Interviewer: What surface does this minibinder cover on its target, dihydroneopterin aldolase from Verrucomicrobiota?

The target sequence is MTDTIEIRKLRVTTHIGVPDEERAAPQELLLSIVMTPQASFRHLGDDIAQTVDYYAVSLELEALAAEKPRKLIETLAADVADHLLSHHPLRRVDVLVEKFILPNTECVAVRTVREKVA

The starting binder is GSAARRRARSAYRAFLAVAKMQKRRFIRLVRASSSSSERKAYVRQFRRVLEVLSKFAYDRASTGRQRERVRRRREKIMDAFLRAVGQ

Structure prediction before any mutation:
């Protein structure tokens, strides 16, 4: 059985884009994260200290997005996955980044799925 | 090196930017609260918000001086928040 914790459509502000002019202005992106913790929900003992703190995760991702400009949303997705696996007891992360730049689509999105190498 | 110092400065600025936005949000929440226990809960929650954000910058700091700067700034932001909400 694989338990997951999700953060859906987290709004972050970042400087993103290949053109210098686009990257100079802040943009809002949406991050959606599916996290597979190393521990089963049934073994948490109803103790917040035993689970992944999704509120802390959301704040960390806001800070990560604001930390530096990036050209590619692929880079942001990879940085998010690396951060989550390095700082939280997760076995697997699924990171979706949505960017709203094309007039005839809902968004452009990239997705990366990473598993911790044991 | 100089790359590590640049990354540390960027993380520090990100900490400040997000903390400023969160401070404004929590001031509004405390001021809109109708009970003492609700206000106290928001104050505790904002303190935890600062702990998370400052840790982000602290972990990326390249020197002890930069880590101390993060710690001092966290305290100043918390103090300003408490003054703004009358706590």
């Amino acid at each position: 059985m694989t338990d997951t914790i999700e953060i859906r459509k987290l709004r972050v502000t970042t400087h993103i884009g290949v053109p210098d002019e686009e990257r100079a202005a802040p943009q809002e992106l949406l991050l959606s994260i599916v996290m597979t913790p190393q521990a089963s929900f049934r073994h948490l003992g109803d103790d917040i200290a035993q689970t992944v703190d999704y509120y802390a995760v959301s704040l960390e991702l806001e800070a990560l997005a604001a930390e530096k400009p990036r050209k590619l949303i692929e880079t942001l997705a990879a940085d998010v996955a690396d951060h989550l696996l390095s700082h939280h007891p997760l076995r697997r992360v699924d990171v979706l980044v949505e960017k709203f730049i094309l007039p005839n689509t809902e968004c452009v999105a990239v997705r990366t799925v990473r598993e911790k190498v044991a | 090196g100089s790359a590590a110092r640049r990354r540390a400065r960027s993380a520090y600025r990100a900490f400040l930017a997000v903390a400023k936005m969160q401070k404004r949000r929590f001031i509004r929440l405390v001021r809109a609260s109708s009970s003492s226990s609700e206000r106290k809960a928001y104050v505790r929650q904002f303190r935890r918000v600062l702990e998370v954000l400052s840790k982000f910058a602290y972990d990326r700091a390249s020197t002890g001086r930069q880590r101390e700067r993060v710690r001092r700034r966290r305290e100043k932001i918390m103090d300003a928040f408490l003054r703004a909400v009358g706590q």

Designer: Mostly one helix. The target's Tyr55, Ala56, Leu59, Ala63, Leu64 and Ala66 form a largely nonpolar strip, bordered by acidic Asp53, Glu62 and Glu67. The binder lays its first two helices against it. All structures and binding changes here are computed by a structure prediction model, not measured.

Interviewer: The first trial swaps the binder's Ser10→Ala. What happens?

Designer: The prediction is essentially unchanged, so the starting design stays. Either small side chain on helix 1 rests against the target's Glu67, suggesting the serine hydroxyl adds little.

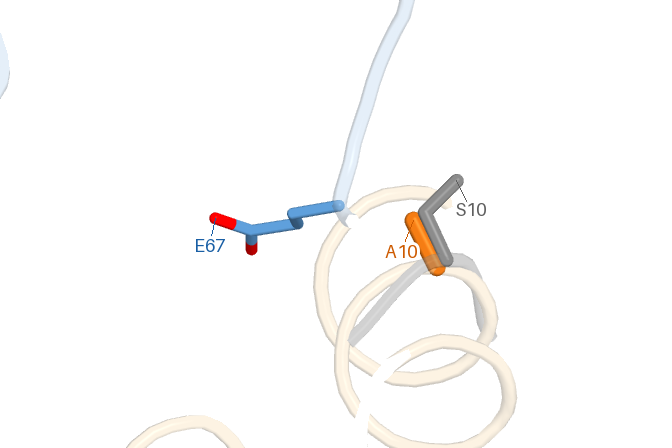
Ser10→Ala beside Glu67, with the old side chain gray, the new one orange and target residues blue. Each close-up shows one of several predicted models, with close polar atoms joined by dashes; only those that persist from model to model count as bonds in the text.

Interviewer: What about Ser10→Gln with Val49→Ala?

Designer: That is a predicted gain, and the pair becomes the best design so far. Gln10 still meets Glu67, and Ala49 on helix 2 still meets the target's Tyr55 and Leu59. The binder's Gln45 gains a backbone hydrogen bond to Tyr55, and its Arg48 now leans on that residue. Alanine may leave the tyrosine more room, though neither swap is tested alone.

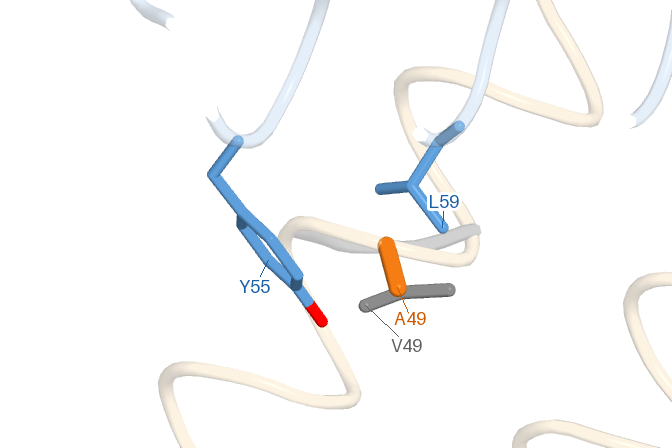
Val49→Ala with the target's Tyr55 and Leu59.

Interviewer: And Ala14→Ile, Arg48→Tyr and Phe56→Asn together?

Designer: A large predicted loss, with no reliable placement of the binder. Previously, Ala14 sits against the target's Ala66 and Glu67, Arg48 forms a salt bridge with Asp53, and Phe56 covers Ala63, Leu64 and Glu67. Crowding, lost charge pairing and lost nonpolar surface could each contribute.

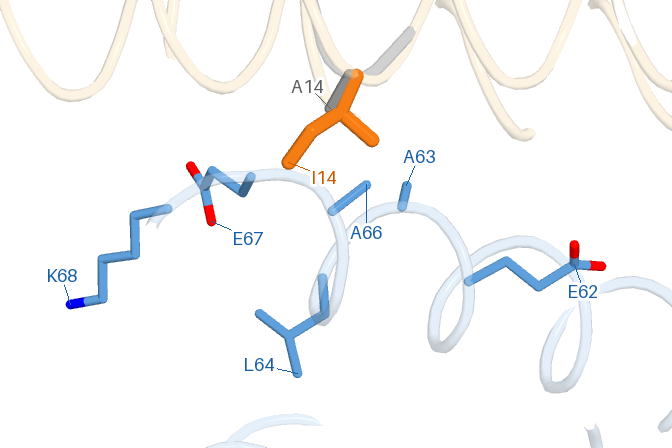
Ala14→Ile laid onto the earlier design's pose, near the target's Ala63, Ala66 and Glu67.

Interviewer: How do Ala14→Val, Gln45→Phe and Phe56→Leu fare?

Designer: They are inferior by the score. Val14 adds contact with the target's Ala63, and Phe45 keeps the bond to Tyr55, which uses the backbone. But Leu56 leaves the phenylalanine's patch for the target's Glu60. The binder's Val18 and Ala49 also lose contacts. New polar links, from its Gln10 to the Glu67 backbone and its Arg25 to Glu62, apparently don't compensate.

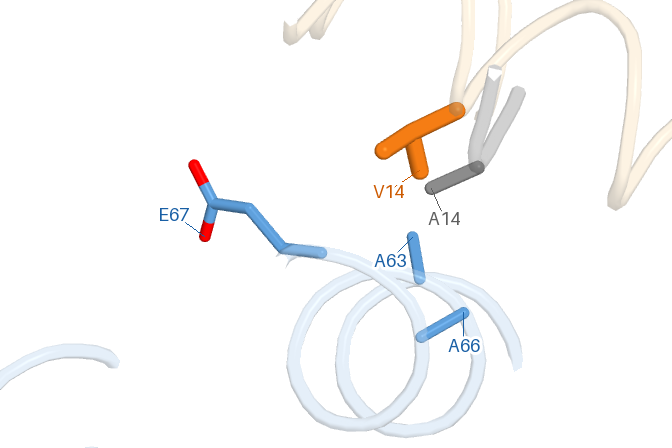
Ala14→Val with the target's Ala63, Ala66 and Glu67.

Interviewer: What does Gln22→His do alone?

Designer: It is predicted to strengthen binding and is carried forward. On helix 1, histidine keeps the glutamine's contact with the target's Leu59 and adds a hydrogen bond to Glu62. Its ring offers a flat face to the leucine and an NH to the carboxylate, which plausibly suits this boundary between nonpolar and acidic surface.

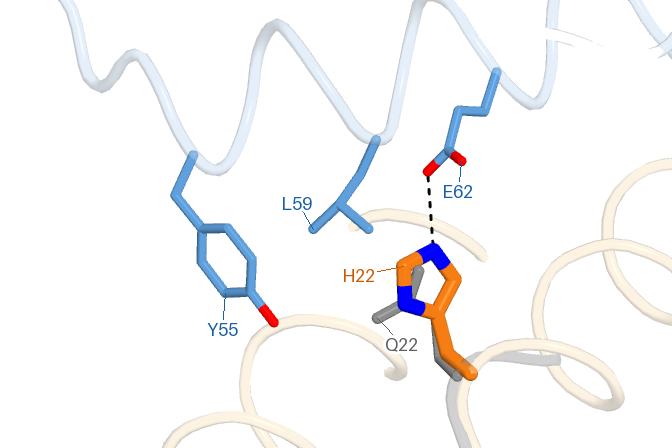
Gln22→His with the target's Tyr55, Leu59 and Glu62.

Interviewer: Next come Arg7→Ala, Gln10→Ala and Val52→Arg.

Designer: They are computed to be strongly unfavorable, and the model cannot place the binder with confidence. Arg7 only grazes the target's Glu67 beforehand, and alanine at position 10 is tolerated in the starting design. I therefore suspect Arg52, which puts a long, charged side chain where valine fits against the target's Ala56 and Leu59.

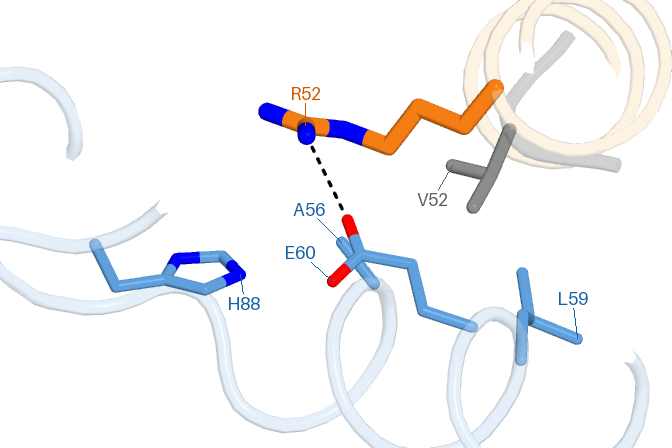
Val52→Arg with the target's Ala56, Leu59, Glu60 and His88.

Interviewer: What about Ser37→Ala with Ala49→Val?

Designer: That pair is expected to hurt. Position 37 has no consistent target contact either way. Val49 touches Tyr55 as well as Leu59, but the binder's Gln45 and Arg48 lose the Tyr55 interactions that arrived with Ala49. This reversal supports the idea that a small residue here lets its neighbors engage the tyrosine.

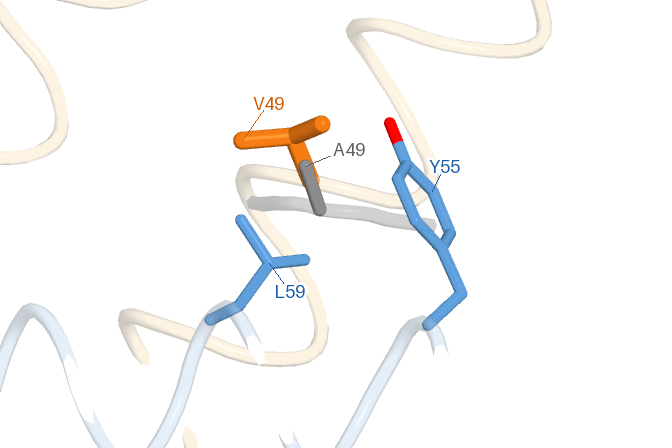
Ala49→Val with the target's Tyr55 and Leu59.

Interviewer: And Ala49→Asn with Phe56→Gln?

Designer: A large predicted loss, and the binder shifts position. Asn49 keeps contact with the target's Leu59 and hydrogen bonds to Tyr55. Gln56, however, gives up Ala63, Leu64 and Glu67 for Glu60. A flexible amide is probably a poor substitute for a broad ring on that patch, although both swaps may matter.

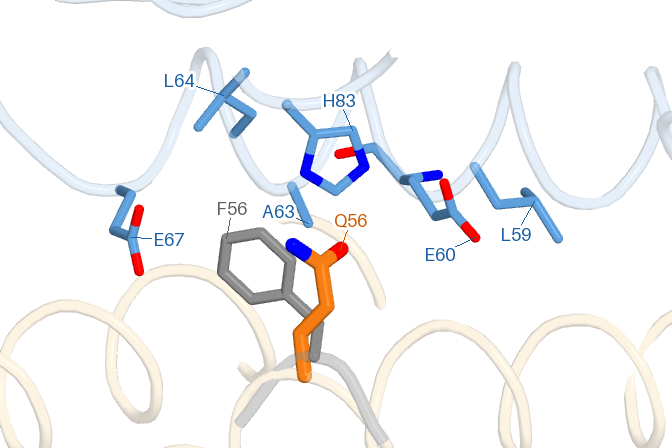
Phe56→Gln with nearby target residues, including Glu60, Ala63, Leu64 and Glu67.

Interviewer: How about Arg7→Tyr, Met21→His and His22→Asn?

Designer: These are predicted to weaken binding. Positions 7 and 21 remain at the fringe, brushing the target's Glu67 and Glu62 respectively. The clearest change is that Asn22 loses the hydrogen bond to Glu62 and hardly reaches Leu59. It may be too short to do the histidine's jobs.

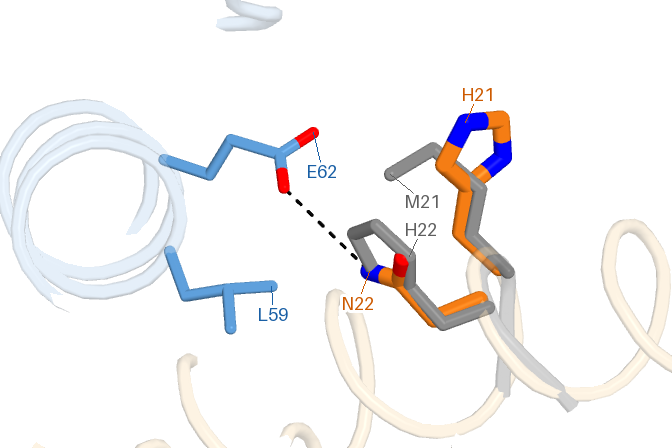
His22→Asn and Met21→His with the target's Leu59 and Glu62.

Interviewer: What comes of Gln45→Phe, Leu53→Ser and Arg60→Asn?

Designer: They are far inferior by the score, and no dependable complex emerges. Serine removes the binder's leucine from against the target's Leu59, while asparagine removes the charge that pairs with Glu67. Phe45 keeps its backbone bond in an earlier trial, so the other two swaps seem likelier causes.

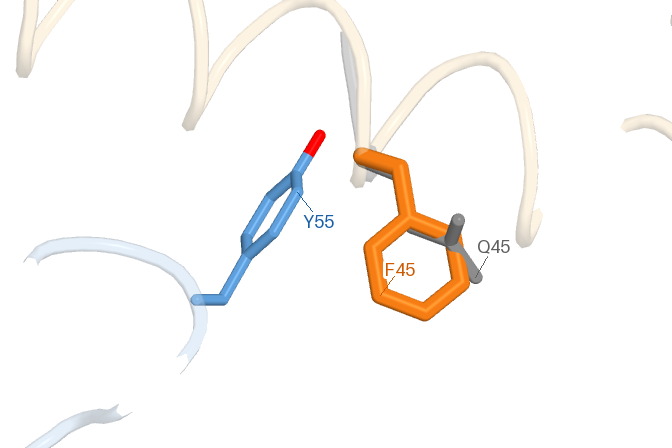
Gln45→Phe laid onto the earlier design's pose, beside the target's Tyr55.

Interviewer: And His22→Tyr with Leu53→Trp?

Designer: The pair is expected to hurt considerably. Tyr22 still hydrogen bonds to the target's Glu62 but loses Leu59. Trp53 touches Leu59 and bonds to its backbone, while the binder's Val52 gains contact with Glu60. Those contacts don't explain so large a drop; perhaps two bulky rings fit poorly around one leucine.

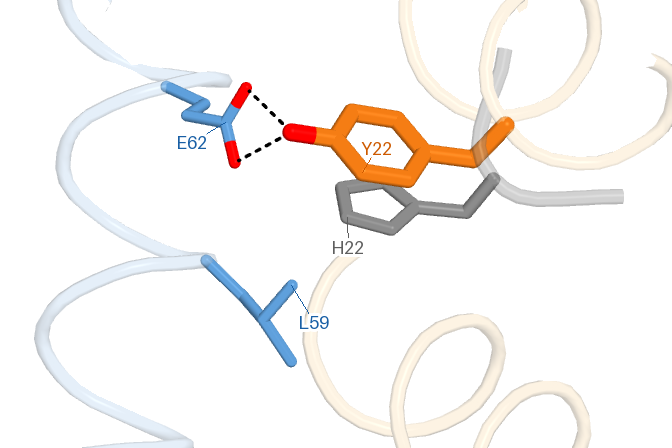
His22→Tyr with the target's Leu59 and Glu62.

Interviewer: What about Arg7→Met, His22→Leu and Phe56→Tyr?

Designer: That set is predicted to weaken binding sharply. Met7 loses a faint contact with the target's Glu67. Leu22 cannot hydrogen bond to Glu62 and only skims Leu59. Tyr56 keeps Ala63 and Leu64, reaches Glu60 and hydrogen bonds to Glu67. Position 22 visibly gives up the most, making it my main suspect.

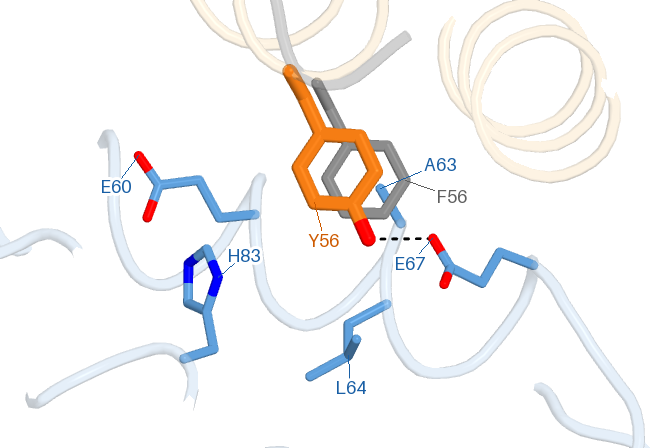
Phe56→Tyr with the target's Glu60, Ala63, Leu64, Glu67 and His83.

Interviewer: Then Phe26→His, Ser37→Gly and Lys76→Glu?

Designer: The computed result is about level, so the best design so far stands. His26, like the phenylalanine, just brushes the target's Tyr55. Position 37 on helix 2 and position 76 on helix 3 make no regular target contact, which may be why even a charge reversal is tolerated.

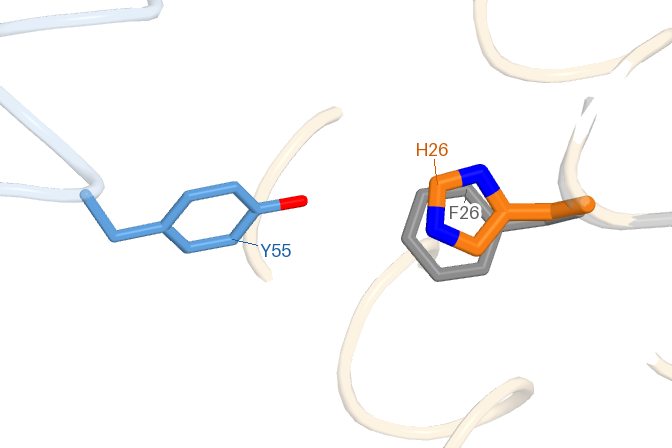
Phe26→His beside the target's Tyr55.

Interviewer: What happens with Arg7→Lys and Phe56→Tyr?

Designer: There is no clear predicted change, and neither swap is kept. Lys7 drifts from the target's Glu67. Tyr56 preserves the phenylalanine's contacts, adds Glu60 and hydrogen bonds to Glu67, but the binder's Arg60 loses its salt bridge there. One polar interaction seems to replace another. Tyrosine being tolerated here also points to Leu22 in that earlier loss.

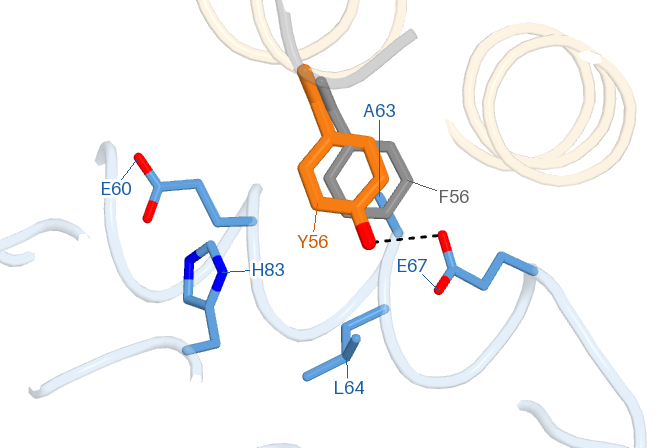
Phe56→Tyr amid the target's Glu60, Ala63, Leu64, Glu67 and His83.

Interviewer: And Gln10→Glu, Arg48→Gln and Phe56→Ala?

Designer: Together they are computed to be very unfavorable. Glu10 has only glancing contact with the target's Glu67 and Lys68, possibly repelled by the former. Gln48 stays on Tyr55 but loses the salt bridge to Asp53. The binder's Ala56 no longer holds any target contact. Each swap removes something, so the blame cannot be divided.

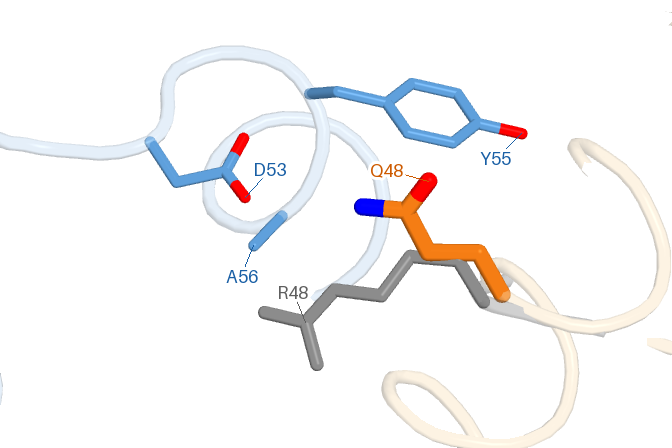
Arg48→Gln with the target's Asp53, Tyr55 and Ala56.

Interviewer: What about Ala11→Gly, Ser54→Gly and Arg71→Lys?

Designer: A predicted gain, making this the best design so far. Gly11, like the alanine, only grazes the target's Glu67, and positions 54 and 71 have no persistent target contact. Elsewhere, the binder's Val18 gains contact with Ala63, and its Arg60 now lies against Glu67 as well as pairing with its charge. The helices may settle differently, but the contacts don't reveal which swap is responsible.

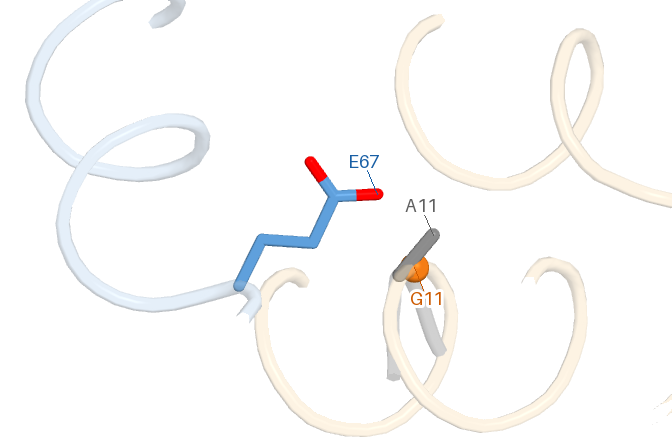
Ala11→Gly beside the target's Glu67.

Interviewer: And Ala14→Leu with Ala49→Val?

Designer: A large predicted loss, leaving no trustworthy binding arrangement. Ala14 had been nestled against the target's Ala63, Ala66 and Glu67, and Ala49 against Leu59. Val49 accompanies a milder loss earlier, so leucine probably adds crowding at position 14.

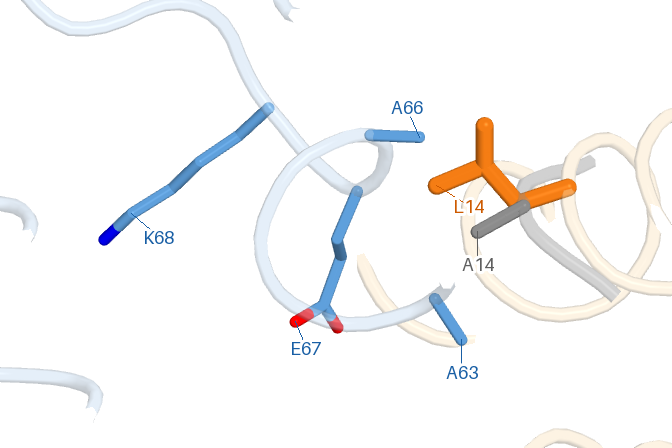
Ala14→Leu with the target's Ala63, Ala66, Glu67 and Lys68.

Interviewer: Which design comes out best overall?

Designer: The one carrying Ser10→Gln, Ala11→Gly, Gln22→His, Val49→Ala, Ser54→Gly and Arg71→Lys. It is far superior to the start by the score, with a confidently predicted interface.

Its sequence is GSAARRRARQGYRAFLAVAKMHKRRFIRLVRASSSSSERKAYVRQFRRALEVLGKFAYDRASTGRQRERVKRRREKIMDAFLRAVGQ

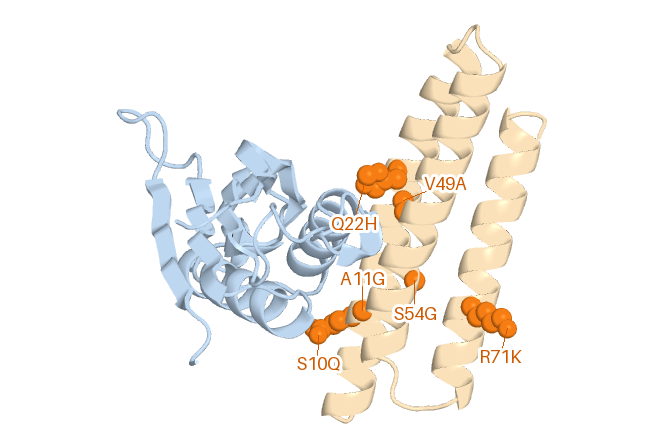
The final complex, with the target pale blue, the binder pale orange and side chains that differ from the start as orange spheres.

Interviewer: So what does this target want from a binder?

Designer: The predictions favor close nonpolar contact along the helix, with polar partners at its edges. The binder's Val18 meets the target's Glu62 and Ala63, while Val52 and Leu53 gather at Leu59. Position 56 appears to need an aromatic ring over Ala63 and Leu64, either phenylalanine or tyrosine. Alanine is favored at positions 14 and 49, the latter apparently letting the binder's Gln45 and Arg48 engage Tyr55.

At the edges, the predictions favor histidine at 22, touching Leu59 while bonding to Glu62, and arginines at 48 and 60, paired with the target's Asp53 and Glu67. Only the histidine's benefit is isolated by a single swap; the other preferences are inferred from combinations. They argue against bulk at 14 and 49, arginine at 52, much smaller or larger residues at 53, and losing the ring at 56. An added hydrogen bond is not expected to help by itself if it costs the surrounding fit.